Editing a nanobody against a DUF732 protein

Our target is a DUF732 domain-containing protein from Nocardiopsaceae, with this sequence: MRALTATLAALALTAATACGNSGPDLPEHEQAFLDALYEDAKQAGSGIHGLGDQDNLDLGYAVCEDLADGMAPTDVVASLQPAGEETPISKVASSLVGHADVYLCDTDE

The binder is a nanobody, which starts as: DVQLQASGGGSVQAGGSLRLSCVASQNISSFSSMGWYRQVPGSQRERVALILSRGTVYAGSVEGRFTISRDNAKNSIYLQMNNLKPEDSAVYYCRAYGSRSYWGQGTQVTVSS

The target's site is largely helical and acidic, with Asp55, Asp58, Glu65, Asp66 and Asp69 lying among nonpolar residues such as Leu51, Leu59, Ala62 and Leu80. Numbering is sequential along each chain and follows no antibody scheme. All structures and outcomes here come from computer prediction, and none is measured.

At the outset, the binder's CDR2 loop lies against target Asp55, Asp58 and Leu59. Its CDR3 residue Arg95 forms salt bridges with target Asp66 and Asp69, and its framework Arg47 also pairs with Asp66. Each mutant is made from the best binder so far, the current lead.

How is binding affected by S32K, L52I and Y97H? Negatively, the prediction says. In the starting binder, Ser32 of CDR1 grazes target Asp58, Leu52 of CDR2 rests on target Asp55, Asp58 and Leu59, and Tyr97 of CDR3 lies against target Ala62 and Glu65. The mutant cannot be placed reliably, so we have no new contacts to compare, and we keep the starting design.

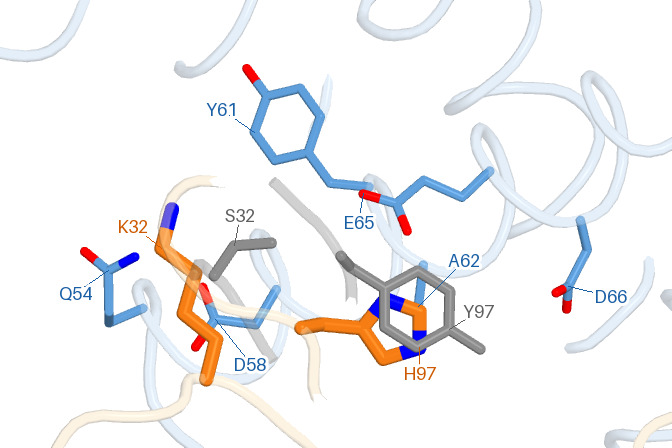
Y97H and S32K near target Asp58, Tyr61, Ala62 and Glu65, with old side chains gray, new ones orange and target residues blue. Throughout, dashed lines are the polar contacts of just the one model drawn; the discussion ignores those that don't recur across predictions.

Is there any binding penalty from S32K, S53R, Y97H and S99D? None; the prediction is a bonus. The longer Lys32 reaches target Asp58 and Tyr61, while Arg53 turns serine's hydrogen bond with target Asp58 into a salt bridge. His97 keeps tyrosine's partners, and position 99 makes no lasting contact either way. Positive charge plausibly suits this acidic patch, and since S32K and Y97H recur here, suspicion for the previous loss falls on L52I. All four edits carry forward.

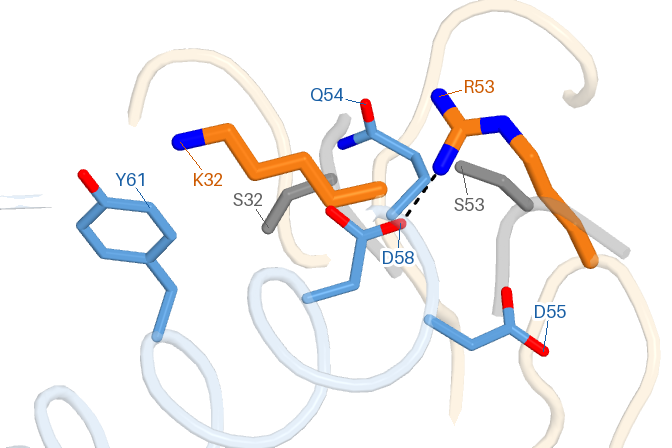
S53R and S32K beside target Gln54, Asp55, Asp58 and Tyr61.

Does R54H disrupt the binder's association with the target? No, predicted association is promoted. In CDR2, His54 keeps the backbone hydrogen bond to target Asp55 but gives up arginine's bond to the backbone of target Leu51. Binder Glu63 also ceases to sit near target Glu85, which may ease repulsion, though the contacts do not clearly explain the gain. This mutant becomes the current lead.

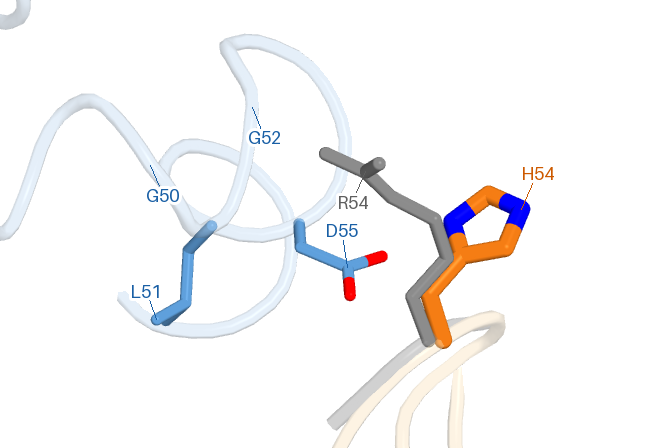
R54H with target Gly50, Leu51, Gly52 and Asp55.

Do L52K, H54R and S101G undermine what the current lead already does well? Yes, predicted binding falls sharply, and no dependable pose emerges. Lysine puts a charge where leucine meets target Leu59, glycine removes the CDR3 hydroxyl that bonds to target Glu65, and H54R reverses the gain we just saw. Extra positive charge is evidently not enough, even on an acidic site.

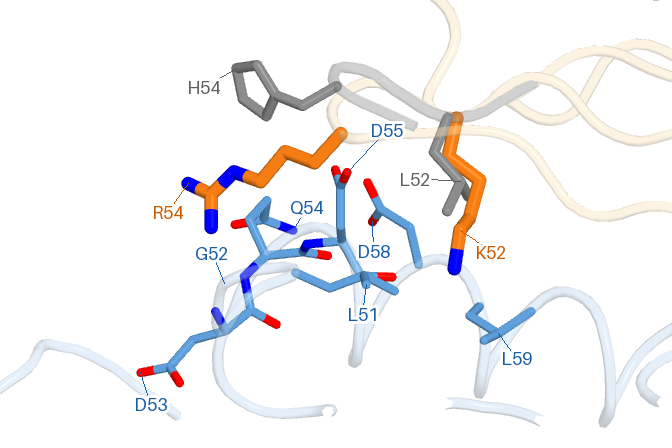
L52K and H54R, overlaid on the earlier pose, near target Asp55, Asp58 and Leu59.

What happens to binding with L50D, L52I and G55A? It is predicted to suffer greatly. All three lie in CDR2, where Leu50 rests on target Ala62, Leu52 reaches target Leu59, and Gly55 makes a backbone hydrogen bond to target Asp55. The mutant's placement is uncertain, but trading a nonpolar contact for a carboxylate among acids seems a likely cost.

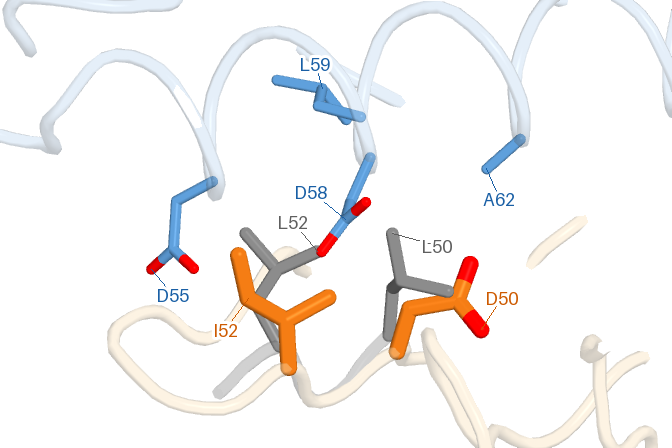
L52I and L50D, overlaid on the earlier pose, near target Asp58, Leu59 and Ala62.

Do L50N, L52G, R53H and Y58L carry a binding penalty? Yes, a heavy one in the prediction, with no trustworthy pose. In the current lead, Arg53 now just leans on target Gln54, and Tyr58 skims target Ser79 and Leu80. The greater loss may be the two binder leucines, since asparagine is polar and glycine has no side chain to pack.

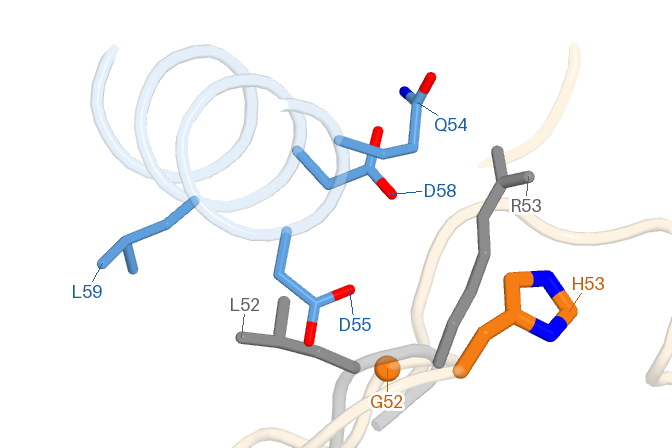
L52G and R53H, set on the earlier pose, beside target Gln54, Asp55, Asp58 and Leu59.

Do R53P, G55A and Y58E disrupt association with the target? No, modelled association is greatly promoted. Pro53 sits against target Asp55, whereas arginine met Gln54. Ala55 exchanges glycine's backbone hydrogen bond for packing against target Leu51, and Glu58, like the tyrosine before it, only brushes the target. Binder His54 also gains a hydrogen bond to target Asp55. Perhaps proline steadies the loop while alanine's methyl group finds a nonpolar partner, but we cannot divide the credit. All three edits join the current lead.

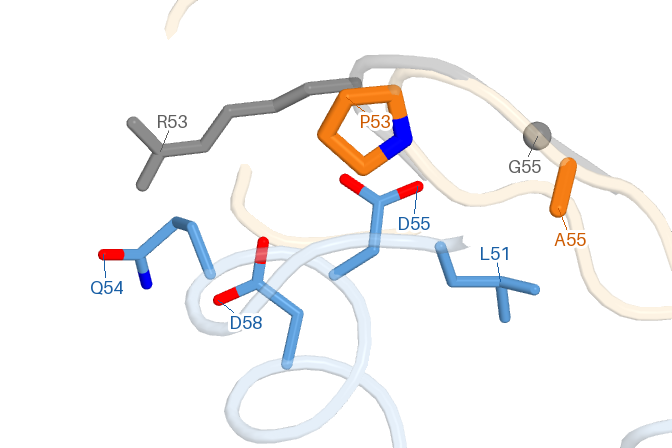
R53P and G55A with target Leu51, Gln54, Asp55 and Asp58.

Do K32S, H54R, E58Y and H97Y undermine the current lead's strengths? Yes, severely, by the prediction. Each restores a starting residue, putting at risk Lys32's contact with target Asp58 and the hydrogen bonds from His54 to target Asp55 and from His97 to target Glu65. No reliable pose results, which suggests that Pro53 and Ala55 cannot sustain the improvement by themselves.

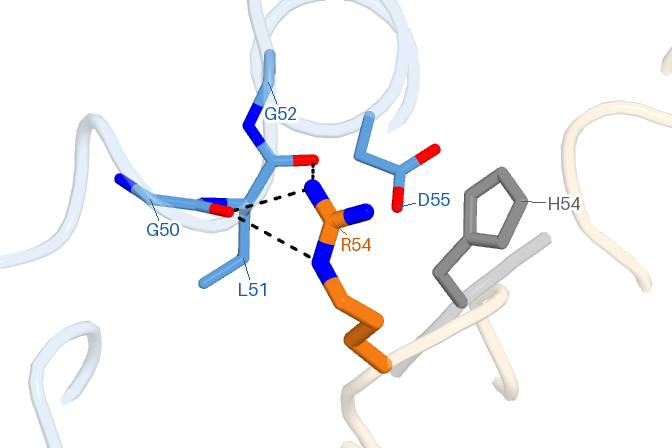
H54R near target Gly50, Leu51, Gly52 and Asp55.

How is binding affected by P53T? It isn't, really, as far as the prediction can tell. Thr53 replaces proline's packing against target Asp55 with a backbone hydrogen bond. Binder Leu52 regains contact with that aspartate, while His54 keeps only its backbone bond to it. These shifts may cancel, so the ring seems dispensable, though the current lead keeps Pro53.

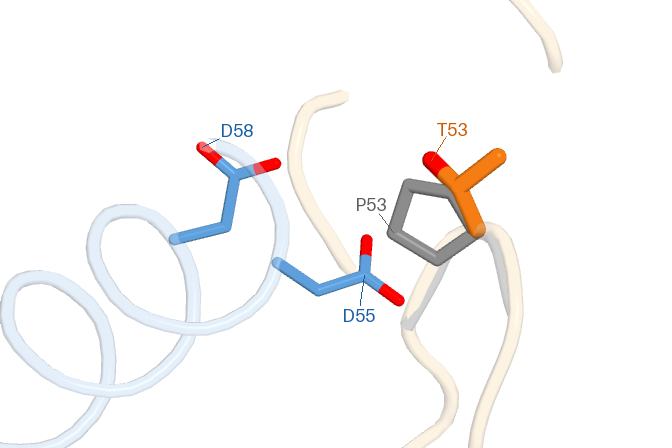
P53T beside target Asp55 and Asp58.

Any binding penalty from K32S, H54R, E58D and D99S? Yes, a large one is predicted. Ser32 still touches target Asp58, binder position 58 stays marginal, and position 99 stays out of steady contact. Arg54 even forms a salt bridge with target Asp55 and bonds to the backbone of target Leu51. These contacts do not explain the loss, although it agrees with the earlier preference for histidine at 54.

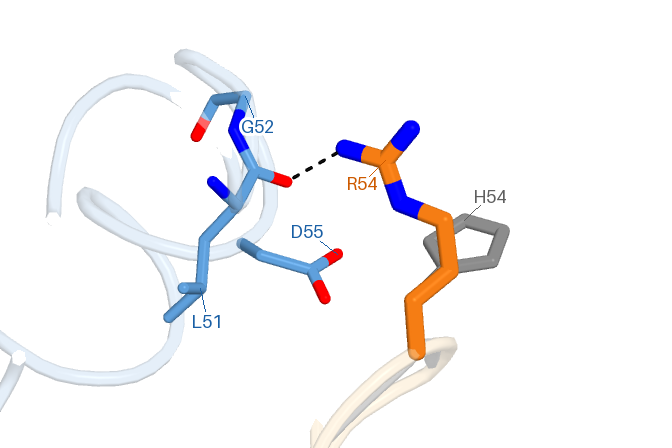
H54R with target Leu51, Gly52 and Asp55.

Do L52T, H54P and R95K disrupt the binder's association? Yes, computed association is badly disrupted, and the pose is unresolved. Threonine offers target Leu59 less nonpolar surface, and proline cannot donate a hydrogen bond to target Asp55. In the current lead, Arg95 bridges target Glu65, Asp66 and Asp69, a cluster that lysine's amino group may span less well than arginine's broad guanidinium.

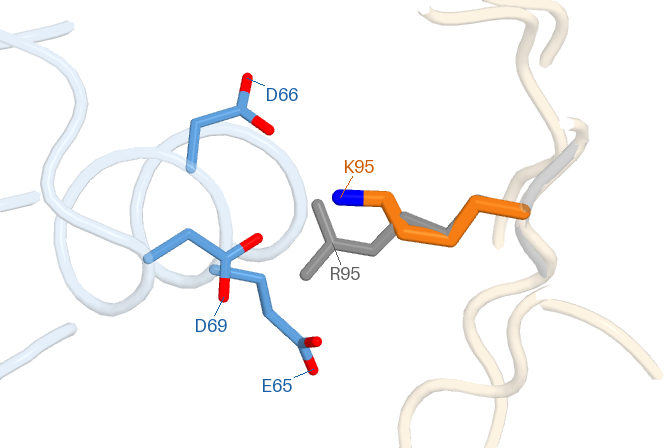
R95K, overlaid on the earlier pose, among target Glu65, Asp66 and Asp69.

Do K32Y, L50I, L52I and S101R undermine what the current lead achieves? Yes, predicted binding is far poorer. Tyr32 still meets target Asp58, and Arg101 trades serine's hydrogen bond to target Glu65 for packing there and a salt bridge with Asp69. However, Ile50 only grazes target Ala62, Ile52 shifts from target Asp58 to Asp55, and binder Ala55 and His97 lose their packing on target Leu51 and Ala62, respectively. The new salt bridge apparently cannot repay the looser fit.

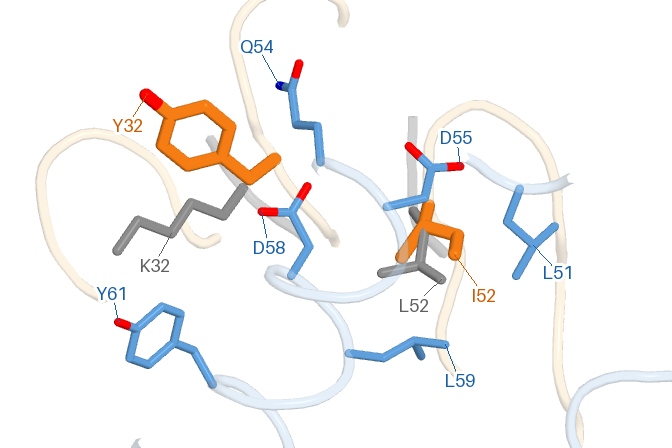
L52I and K32Y near target Asp55, Asp58, Leu59 and Tyr61.

How does binding respond to S33D, A55T and S101D? Very negatively, in the prediction. Position 33 in CDR1 remains peripheral, and Thr55 keeps alanine's contact with target Leu51. Asp101, though, puts a negative charge beside target Glu65, where serine offered a hydrogen bond, and binder His97 loses its own bond to that glutamate. Repulsion is a reasonable explanation, possibly compounded by Asp33 near target Asp58.

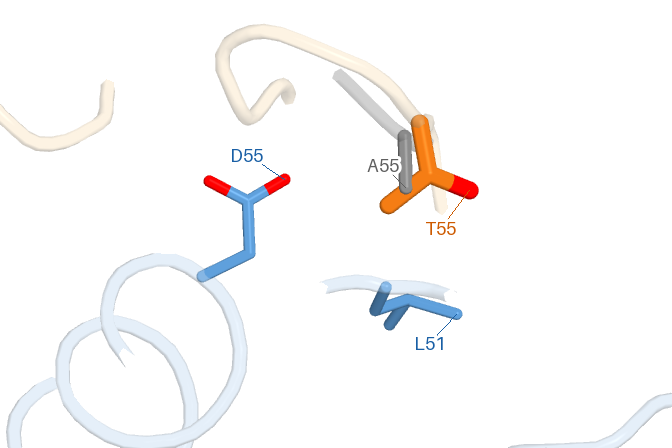
A55T beside target Leu51 and Asp55.

Is there a binding penalty for L50I, L52R, V57P and S101R? Yes, a steep one is computed, without a credible pose. The first three replace CDR2 side chains that rest on target Ala62, Leu59 and Leu80, respectively, and the fourth replaces the serine bonded to target Glu65. Disturbed nonpolar packing may outweigh whatever attraction the arginines bring.

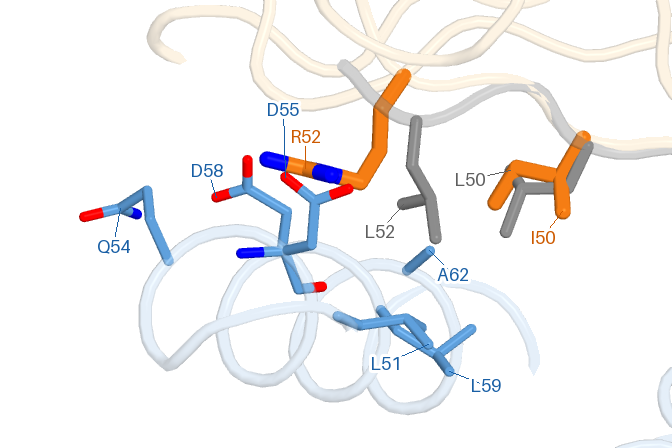
L52R and L50I, set on the earlier pose, near target Asp58, Leu59 and Ala62.

Do L52Y, V57I, A59D and S101K disrupt association? Yes, it is expected to weaken greatly. Every new side chain is larger, including aspartate where binder Ala59 fits against target Ser79 and tyrosine where Leu52 fits against target Asp58 and Leu59. Crowding is plausible, but the mutant's position is too uncertain to confirm it.

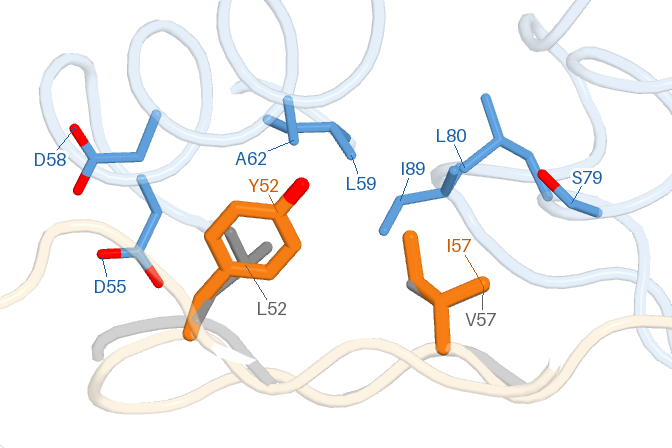
L52Y and V57I, overlaid on the earlier pose, near target Asp58, Leu59, Ser79 and Leu80.

Do S33N, E58L, R95V and S101L undermine the current lead's hold on the target? Yes, the predicted hold is far weaker, with no settled pose. Binder Ser33 and Glu58 hardly touch the target, so we look to CDR3. Valine cannot make Arg95's salt bridges, nor leucine Ser101's hydrogen bond, which probably leaves target Glu65, Asp66 and Asp69 short of polar partners.

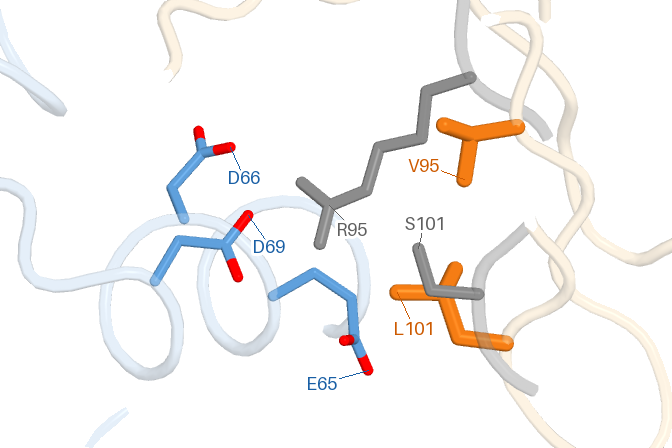
R95V and S101L with target Glu65, Asp66 and Asp69.

How is binding affected by L52R, P53R, A59V and R95K? Very negatively, according to a prediction that cannot place the mutant securely. Arginine at 53 has served in an earlier lead, so it is a less obvious suspect. Losing Leu52's packing, crowding target Ser79 with valine, or weakening the salt bridges from position 95 could each contribute.

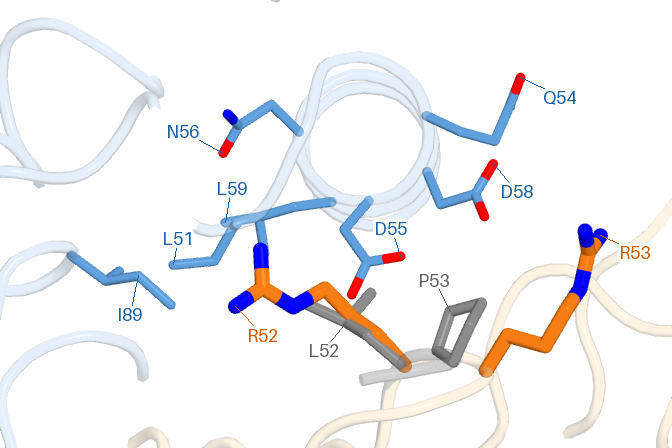
L52R and P53R, set on the earlier pose, beside target Gln54, Asp55, Asp58 and Leu59.

Any penalty from L52W, H54D, E58P and S101R? Yes, a large loss of predicted binding. With no dependable pose, we can only reason from the old contacts. Aspartate at 54 would face target Asp55 with a like charge, tryptophan may overfill leucine's place, proline may strain CDR2, and serine's bond to target Glu65 is given up.

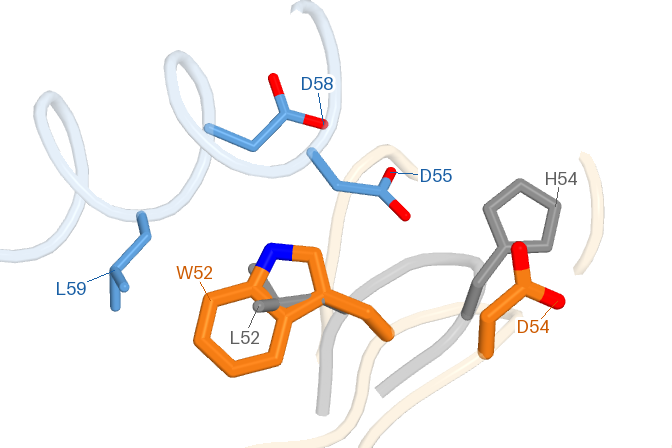
L52W and H54D near target Asp55, Asp58 and Leu59.

Do S33N, L50D, P53H and A55S disrupt the binder's association? Yes, modelled association is greatly weakened. Asn33 stays peripheral, His53 makes a backbone hydrogen bond to target Asp55, and Ser55 still meets target Leu51. But Asp50 scarcely reaches target Ala62, the unedited Leu52 slips from target Asp58 and Leu59 onto Asp55, and His54 loses a hydrogen bond. The likely cost is a poorer seating of CDR2.

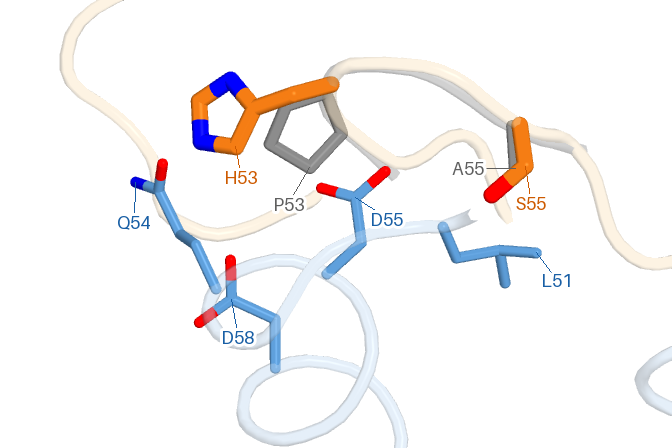
P53H and A55S with target Leu51, Gln54, Asp55 and Asp58.

The best design overall therefore carries S32K, S53P, R54H, G55A, Y58E, Y97H and S99D. Its interface is modelled with confidence, and it is predicted to bind far better than the start. Its sequence is: DVQLQASGGGSVQAGGSLRLSCVASQNISSFKSMGWYRQVPGSQRERVALILPHATVEAGSVEGRFTISRDNAKNSIYLQMNNLKPEDSAVYYCRAHGDRSYWGQGTQVTVSS

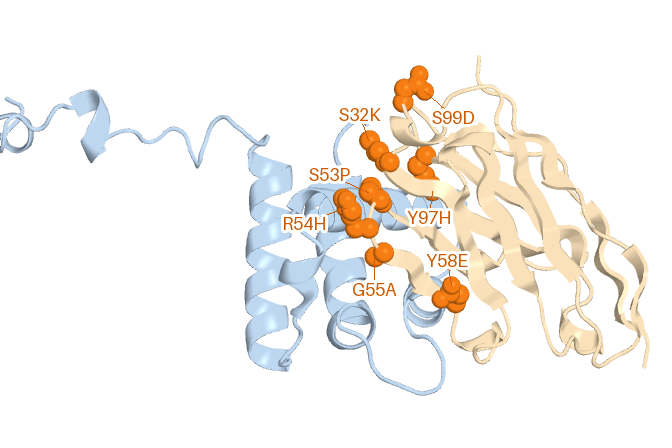
The whole final complex, with the target pale blue, the binder pale orange and side chains that differ from the start as orange spheres.

So what does this target want from a binder? The predictions favor well-placed polar partners for its acids. Binder Arg95 bridges target Glu65, Asp66 and Asp69, with His97 and Ser101 bonding to Glu65 and framework Tyr37 and Arg47 to Asp66. Binder Lys32 lies against target Asp58. Beside target Asp55, histidine is favored over arginine at position 54, the only gain traced to a single edit.

They also favor snug nonpolar packing from CDR2: Leu50 on target Ala62, Leu52 on target Asp58 and Leu59, Ala55 on target Leu51, and Val57 on target Leu80. Position 53 accepts proline or threonine about equally.

They disfavor acidic side chains at binder positions 50, 54 and 101, and positive charge added at the expense of packing. Every mutant that replaces Leu50, Leu52, Arg95 or Ser101 fares worse, though always with other edits present, so the predictions favor keeping those residues without proving any one of them indispensable.